# Mutating an antibody Fv against a TIGR01244 family phosphatase

Target, a TIGR01244 family phosphatase from Alphaproteobacteria (possibly one domain of it): MNIRQISDAYSVSPQISVEDVAAIKAAGFKSVICNRPDNEDPGQPSAGEIKAAVEAAGLEFRWVPVISGQMTAQNVDDQAEALDALPGPVFAYCRSGTRCTNLYAAVQQSRG

Starting antibody Fv: VH: QVQLQESGPGLVKPSETLSLTCTVSGFSLSDYILHWVRQAPGKGLEWLGVIFPGVSTYYNTPFTSRLTISVDTSKNQFSLKLSSVTAADTAVYYCARGWLPSSFHWGQGTLVTVSS VL: EIVLTQSPDFQSVTPKEKVTITCRASQSVGKYLHWYQQKPDQSPKLLIKHASESVSGIPSRFSGSGSGTDFTLTINSLEAEDAATYYCQQEYSLHLTFGQGTKLEIK

Predicted starting complex, target first:
């Protein structure tokens, strides 16, 4: 599991597995956001499978899927709403962490 | 104060490479989303591409084979290179900072003419 | 690619008249459509955001409506200073696109 800290409240990662959830909790994260659509790669855990594991560990979960290279204003608004509602610090993942990183930058720059 | 200023040659010959630099002040390039946009004479605005410094770059589809956007944080500059230019590439070129045009800080624009 | 088509391309209008400009998107952009005014040798100026939201400092004679694929900019009681080119622009996608423009001239 390759965590990159973006701010005190937000860190990003490549795709995680159900088995990674225990380590995410142990690291002090309170919420998980999945920024990846289902079925991008063979063998990819669904957002639903990760959601179930995250919630079973007592963390909150949001799914804000972003199509690679096609981030939208709706994606940014949904991410901003999720960040406002979820307890921090927040752990976000997609395939490589790039979409999660770009979304955070866009959220920060949409607010001035 | 946030400022962006485009610079480069005003005249470029067909088939050559157009190179522009945006010099910024009042902010760190590495912290912001940066764009290039152009407007051909008598035409509408055309988005060229965006760079998330140190992360990713996205180009408008017609330009993917000819366009390079890059950042030099040590000089507070980001640049545009457009290869194999034709008269159709004559335009005012703008650099900009921000997520979406509704919240952009725009440069002043620079006219580039492609002519023999 | 989201193509924005404006109508009309050009309109000559008398002061104090109502002007309506339309923008049609090739696919739904929700409310993520903006209207800009551009005068010669100036950068675009935001008039209306998110289809219908007012912008601070913009005269109340400018209003917008629509969602999805069909949008309208209305100028109630046109003033001489409103002679300009008007663009719609979608921000639904990172691949930003603009309409071709509508030029308004004063008779």

Binder residues are marked HC (heavy chain) or LC (light chain), and unmarked residues belong to the target. Numbering runs sequentially along each chain. Every structure and every effect on binding described here was computed rather than measured.

The site comprised two helical stretches and a loop. On one stretch, HC D31, HC Y32, HC I33 and HC W99 gathered around Q109, while CDR-H2 met T101 and N102. On the other, LC Y32 lay against A73, Q74 and D77, and HC W99 reached V76. In the loop, M71 was contacted by HC F52, HC W99 and the CDR-L3 backbone, and G69 by HC Y58. Each trial mutated the best design so far, called the parent sequence.

Trial 1. HC L100→G removed a CDR-H3 side chain that only grazed A73. With this mutation, the binder was expected to bind much more tightly, and the variant became the parent sequence. The glycine made no stable contact, but HC W99 now reached A73, and HC S103 packed against Q109 and hydrogen-bonded to its backbone. Less bulk or greater backbone freedom probably let the neighbouring residues settle onto the target.

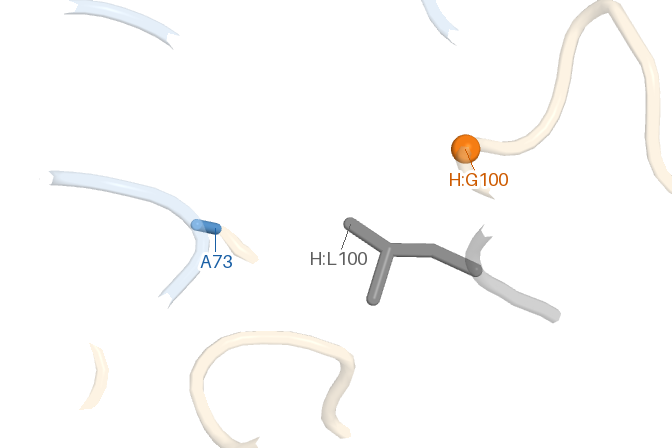
HC L100→G beside A73, with the old side chain in gray, the new residue in orange and the target in blue. Each close-up shows one of several predicted models, with close polar atoms joined by dashes; only those that persist from model to model count as bonds in the text.

Trial 2. HC Y32→H and HC S103→D changed two residues that rested on Q109, the serine also bonding to its backbone. Predicted binding went down sharply, and neither was kept. The histidine still touched Q109, but the aspartate disengaged and HC D31 lost its backbone hydrogen bond. New contacts from HC P101 and HC S102 did not compensate. Aspartate lacks serine's hydroxyl donor, a plausible cause, although neither mutation was tested alone.

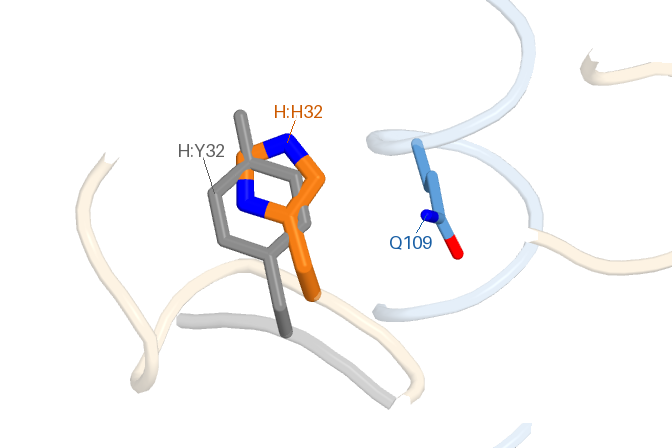
HC Y32→H beside target Q109.

Trial 3. LC H95→A shortened a CDR-L3 residue with no lasting target contact. The prediction marked it as strongly affinity-reducing, and the histidine stayed. Alanine made no contact either, and HC S103 stopped packing against Q109. The contacts hardly explain so large an effect; the histidine may have supported the surrounding loops.

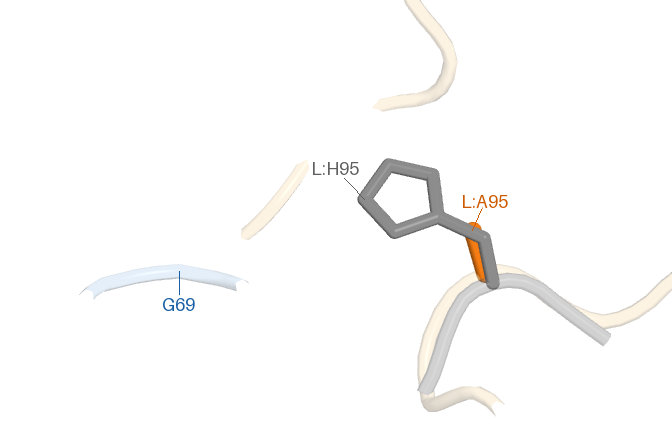
LC H95→A with target G69.

Trial 4. LC Y32→T and LC Y92→S removed two aromatic rings. The first tyrosine had touched A73 and hydrogen-bonded to D77, and the second had rested on T72 with its backbone bonded to A73. The variant showed a large predicted affinity loss and was dropped. Threonine touched only A73, and serine kept only the backbone bond. HC W99 lost A73, though LC L94 gained packing against M71. The small replacements probably left too much of this patch uncovered.

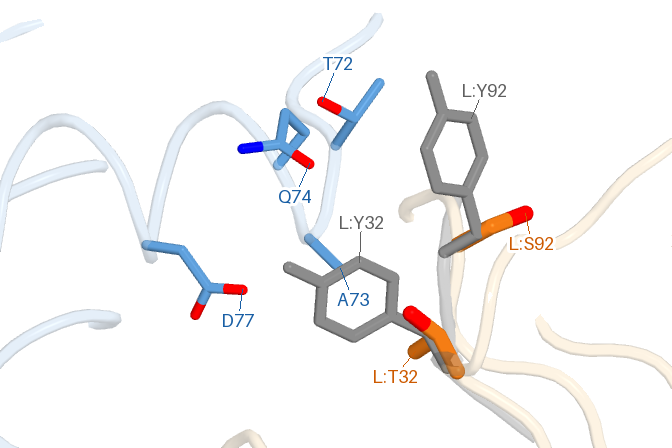
LC Y32→T and LC Y92→S with target T72, A73, Q74 and D77.

Trial 5. LC L94→Y enlarged a residue whose backbone paired with that of M71. With tyrosine here, the binder was expected to bind far less tightly, so leucine was retained. The tyrosine packed against G69 and M71 and bonded to the G69 backbone, but the M71 backbone pairing disappeared. HC Y58 also lost G69 and N102, and HC I33 lost A106. The new ring seems to have displaced more useful contacts than it made.

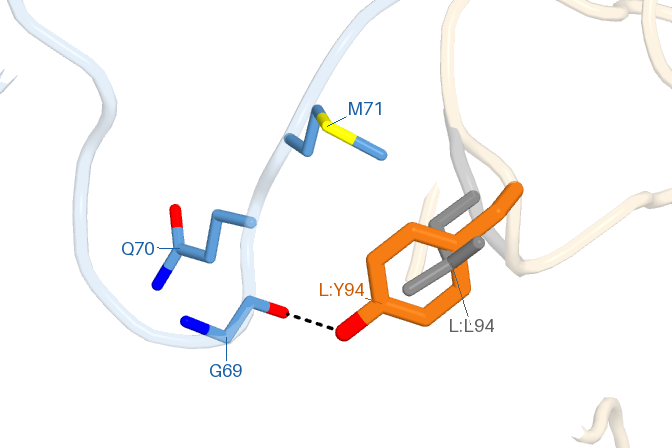
LC L94→Y with target G69, Q70 and M71.

Trial 6. LC S93→I placed a branched hydrophobic side chain where serine had brushed M71. Modelled binding went down, and the parent sequence stood. Isoleucine only skimmed M71 and T72, while HC W99 gained a backbone hydrogen bond to Q109. These contacts do not explain the decline, though the isoleucine may have remained unfavourably exposed.

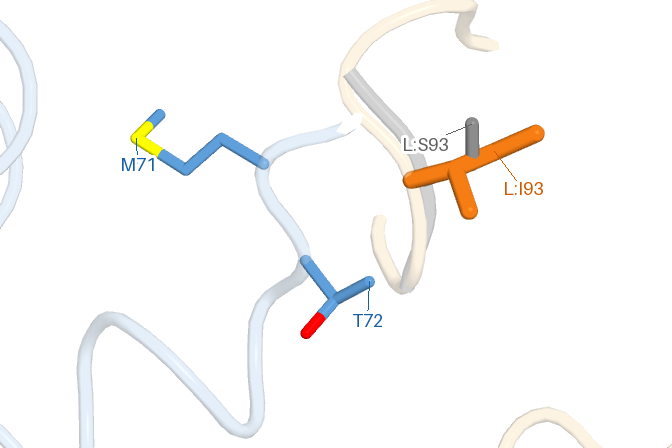
LC S93→I near target M71 and T72.

Trial 7. HC F52→Q and HC W99→N exchanged two rings for amides. The phenylalanine had touched M71 and N102, and the tryptophan M71, A73, V76, A106 and S110. The pair was computed to be strongly affinity-reducing and was discarded. No reliable bound arrangement emerged, plausibly because smaller polar groups could not replace the hydrophobic packing around M71.

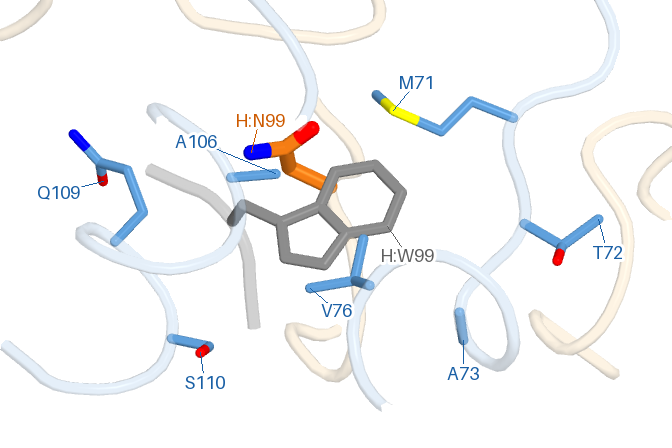
HC W99→N among target residues including M71, V76, A106 and S110.

Trial 8. HC D31→E lengthened a CDR-H1 residue that bonded to Q109 through its backbone. Predicted affinity was roughly level with the parent sequence, which was retained. Glutamate made the same bond and carried the same charge, so the extra methylene probably had little to alter.

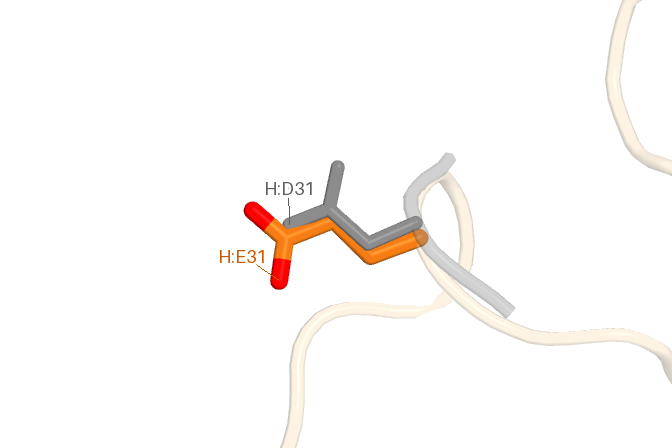
HC D31→E, with no target residue near enough to draw.

Trial 9. LC Y92→D put a charge in place of the ring against T72. With this mutation, the binder was expected to bind less tightly, and it was not kept. The backbone bond to A73 survived, but the T72 packing did not. The cost may have come from that lost packing, from bringing a carboxylate toward a patch containing D77, or from both.

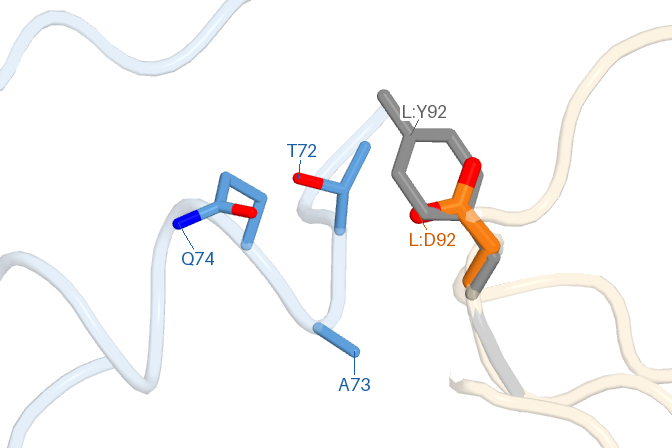
LC Y92→D with target T72, A73 and Q74.

Trial 10. HC F52→E replaced the CDR-H2 ring lying against M71 and N102 with an acid. Predicted binding fell steeply, and phenylalanine stayed. The variant could not be placed on the target with confidence. Burying a charge beside methionine is costly, which suggests that this position needed a nonpolar side chain.

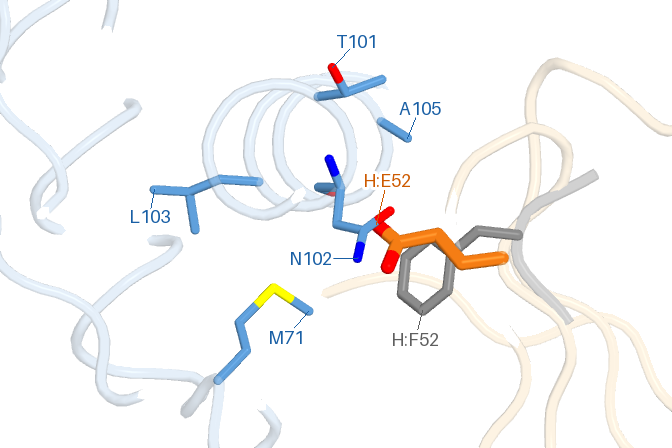
HC F52→E laid onto the parent sequence's pose, near target M71, T101, N102 and A105.

Trial 11. HC G98→N added a side chain where glycine had lightly touched Q109, and LC L94→T altered the backbone partner of M71. Together they were predicted to be strongly affinity-reducing and were rejected. The bound geometry was uncertain. Crowding in CDR-H3 or a shifted CDR-L3 backbone could have been responsible, but the two effects could not be separated.

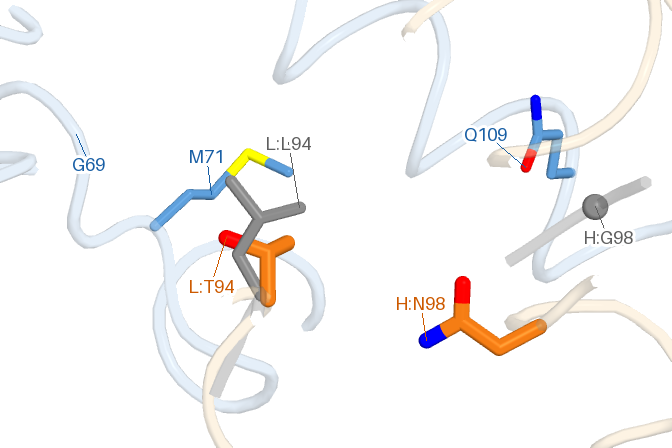
HC G98→N and LC L94→T with target G69, M71 and Q109.

Trial 12. HC I33→R changed a CDR-H1 residue that nestled against A105, A106 and Q109 and bonded to Q109 through its backbone. The variant gave a large loss in predicted affinity and was set aside. No dependable complex was obtained. Two alanines offer a compact nonpolar surface, probably a poor fit for a long, charged arginine.

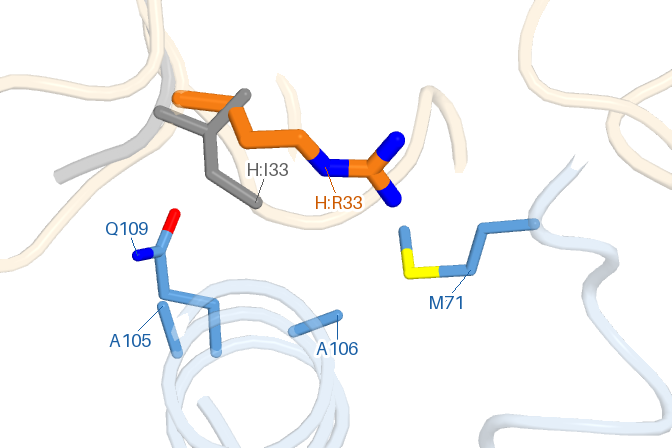
HC I33→R laid onto the parent sequence's pose, with target A105, A106 and Q109.

Trial 13. HC Y58→T shortened a residue that lay on G69 and hydrogen-bonded to N102. With threonine, the binder was expected to bind much less tightly, and the parent sequence was unchanged. Both contacts vanished. Threonine also has a hydroxyl, but it apparently lacked the ring's reach and flat packing face.

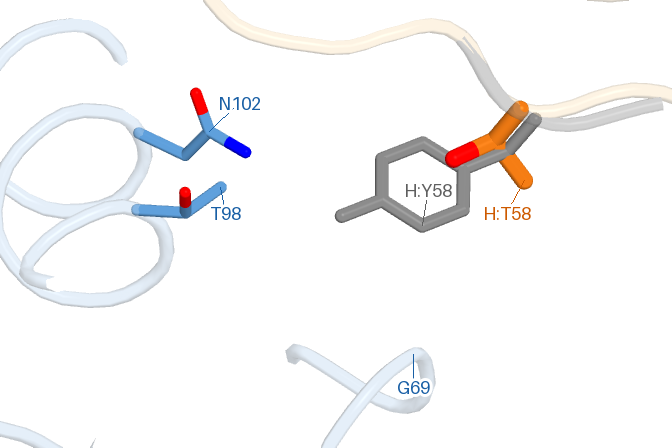
HC Y58→T with target G69, T98 and N102.

Trial 14. HC G54→S added a small polar side chain at a CDR-H2 position with no persistent contact. Predicted binding went up, and the mutation joined the parent sequence. The serine hydrogen-bonded to N102, HC P53 met A105, and HC W99 paired backbones with S110. In exchange, HC S56 lost N102, HC V55 lost T101 and HC W99 lost A73. Since one bond to N102 replaced another, the benefit may have come from the wider rearrangement.

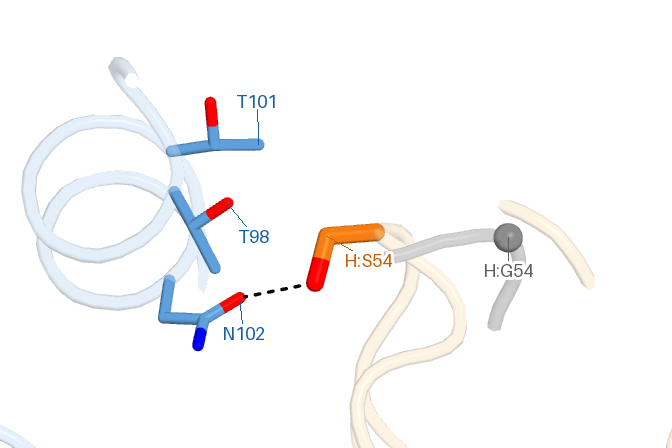
HC G54→S with target T98, T101 and N102.

Trial 15. HC F52→E again replaced the ring on M71 and N102, this time alongside LC Y92→F next to T72 and A73. The prediction classed the pair as strongly affinity-reducing, and neither was adopted. Glutamate bonded to N102 but left M71, while LC F92 preserved the tyrosine's contacts. Despite some gains nearby, LC L94 lost its M71 bond and HC I33 lost A105. Given trial 10, glutamate was the likelier cause.

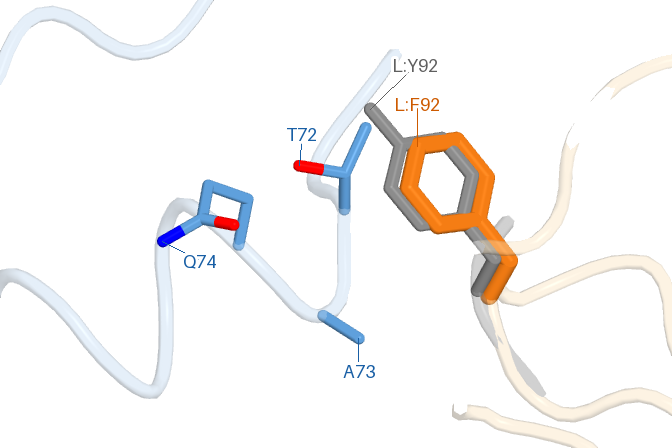
LC Y92→F with target T72, A73 and Q74.

Trial 16. HC V55→G removed a side chain that no longer held the target, and HC Y58→F took the hydroxyl from a ring that by now touched only G69. The variant showed a predicted affinity gain and became the parent sequence. Glycine made no contact, phenylalanine stayed on G69, and HC S56 regained its bond to N102. The ring thus appeared sufficient, and glycine may have relaxed the loop, but neither mutation can be credited alone.

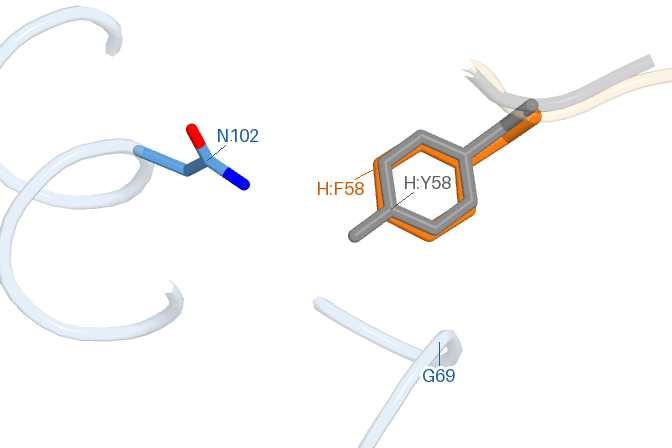
HC Y58→F with target G69 and N102.

Trial 17. HC I33→T altered the residue against A105, A106 and Q109, and LC Y32→L replaced the ring spanning A73, Q74 and D77. With both, the binder was expected to bind far less tightly, so neither was carried forward. Its placement was too uncertain to assign contacts. Packing may have weakened on both helical stretches at once.

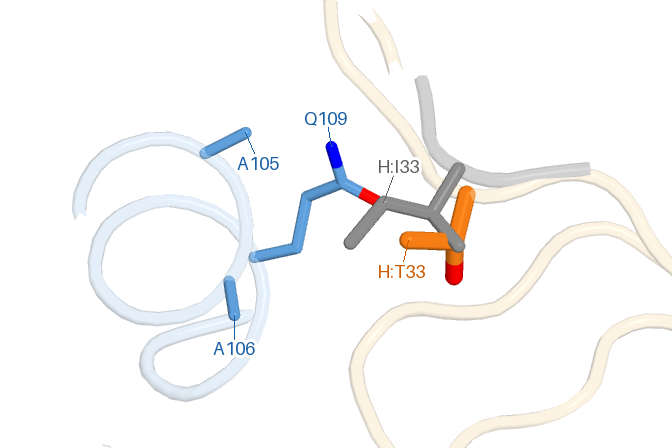
HC I33→T laid onto the parent sequence's pose, with target A105, A106 and Q109.

Trial 18. LC Y32→F removed the hydroxyl bonded to D77, and LC Y92→H changed the ring on T72. Predicted binding stayed about the same, and the parent sequence was kept. Phenylalanine still covered A73, Q74 and D77 without the hydrogen bond, while histidine lost T72 but retained the A73 backbone bond. This suggests that the ring mattered more than the hydroxyl at LC 32, and that lost T72 packing did not fully explain trial 9.

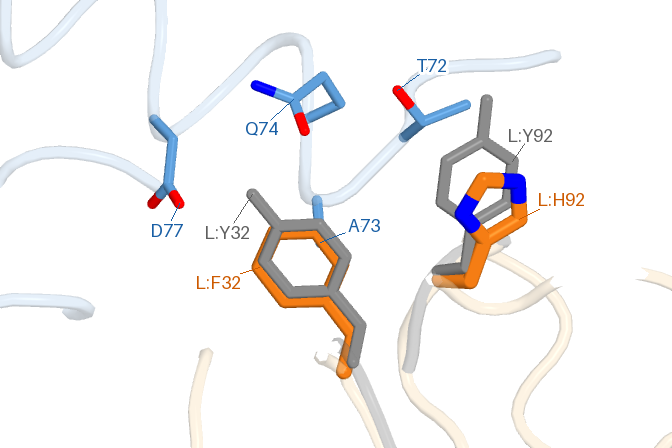
LC Y32→F and LC Y92→H with target T72, A73, Q74 and D77.

The best design came from trial 16 and carried HC G54→S, HC V55→G, HC Y58→F and HC L100→G. It was predicted to bind far better than the starting Fv. Its interface was modelled with confidence and also included a salt bridge between LC K31 and D77.

Final sequence: VH: QVQLQESGPGLVKPSETLSLTCTVSGFSLSDYILHWVRQAPGKGLEWLGVIFPSGSTFYNTPFTSRLTISVDTSKNQFSLKLSSVTAADTAVYYCARGWGPSSFHWGQGTLVTVSS VL: EIVLTQSPDFQSVTPKEKVTITCRASQSVGKYLHWYQQKPDQSPKLLIKHASESVSGIPSRFSGSGSGTDFTLTINSLEAEDAATYYCQQEYSLHLTFGQGTKLEIK

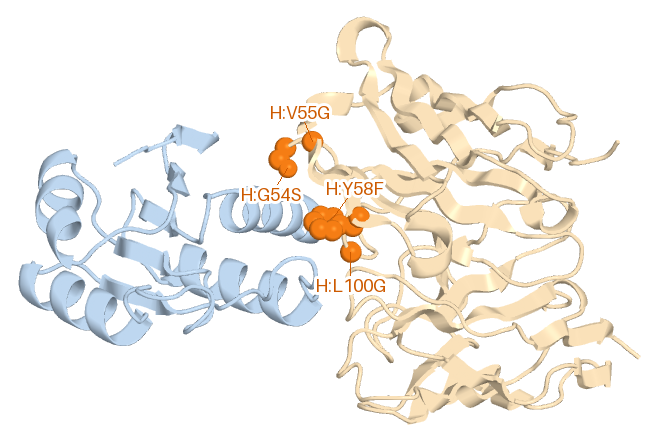
The final complex, with the target in pale blue, the binder in pale orange and the side chains that differ from the start as orange spheres.

For this target, the predictions favor a nonpolar centre: aromatic rings at HC 52 and probably HC 99 around M71, and a compact hydrophobic residue at HC 33 against A105 and A106. They also favor rings at HC 58 over G69 and at LC 32 over A73, Q74 and D77, where the hydroxyls appeared dispensable. Preferred polar contacts come from serines at HC 54 and HC 56 for N102, serine at HC 103 for Q109, and the backbones of LC 92 and LC 94 for A73 and M71. Glycine is favored at HC 100 and is accommodated at HC 55.

The predictions argue against glutamate at HC 52, arginine at HC 33, aspartate at LC 92, and added bulk at LC 93 or LC 94. They also disfavor trading the contact rings for small polar side chains, or trimming LC H95 just because it makes no direct contact.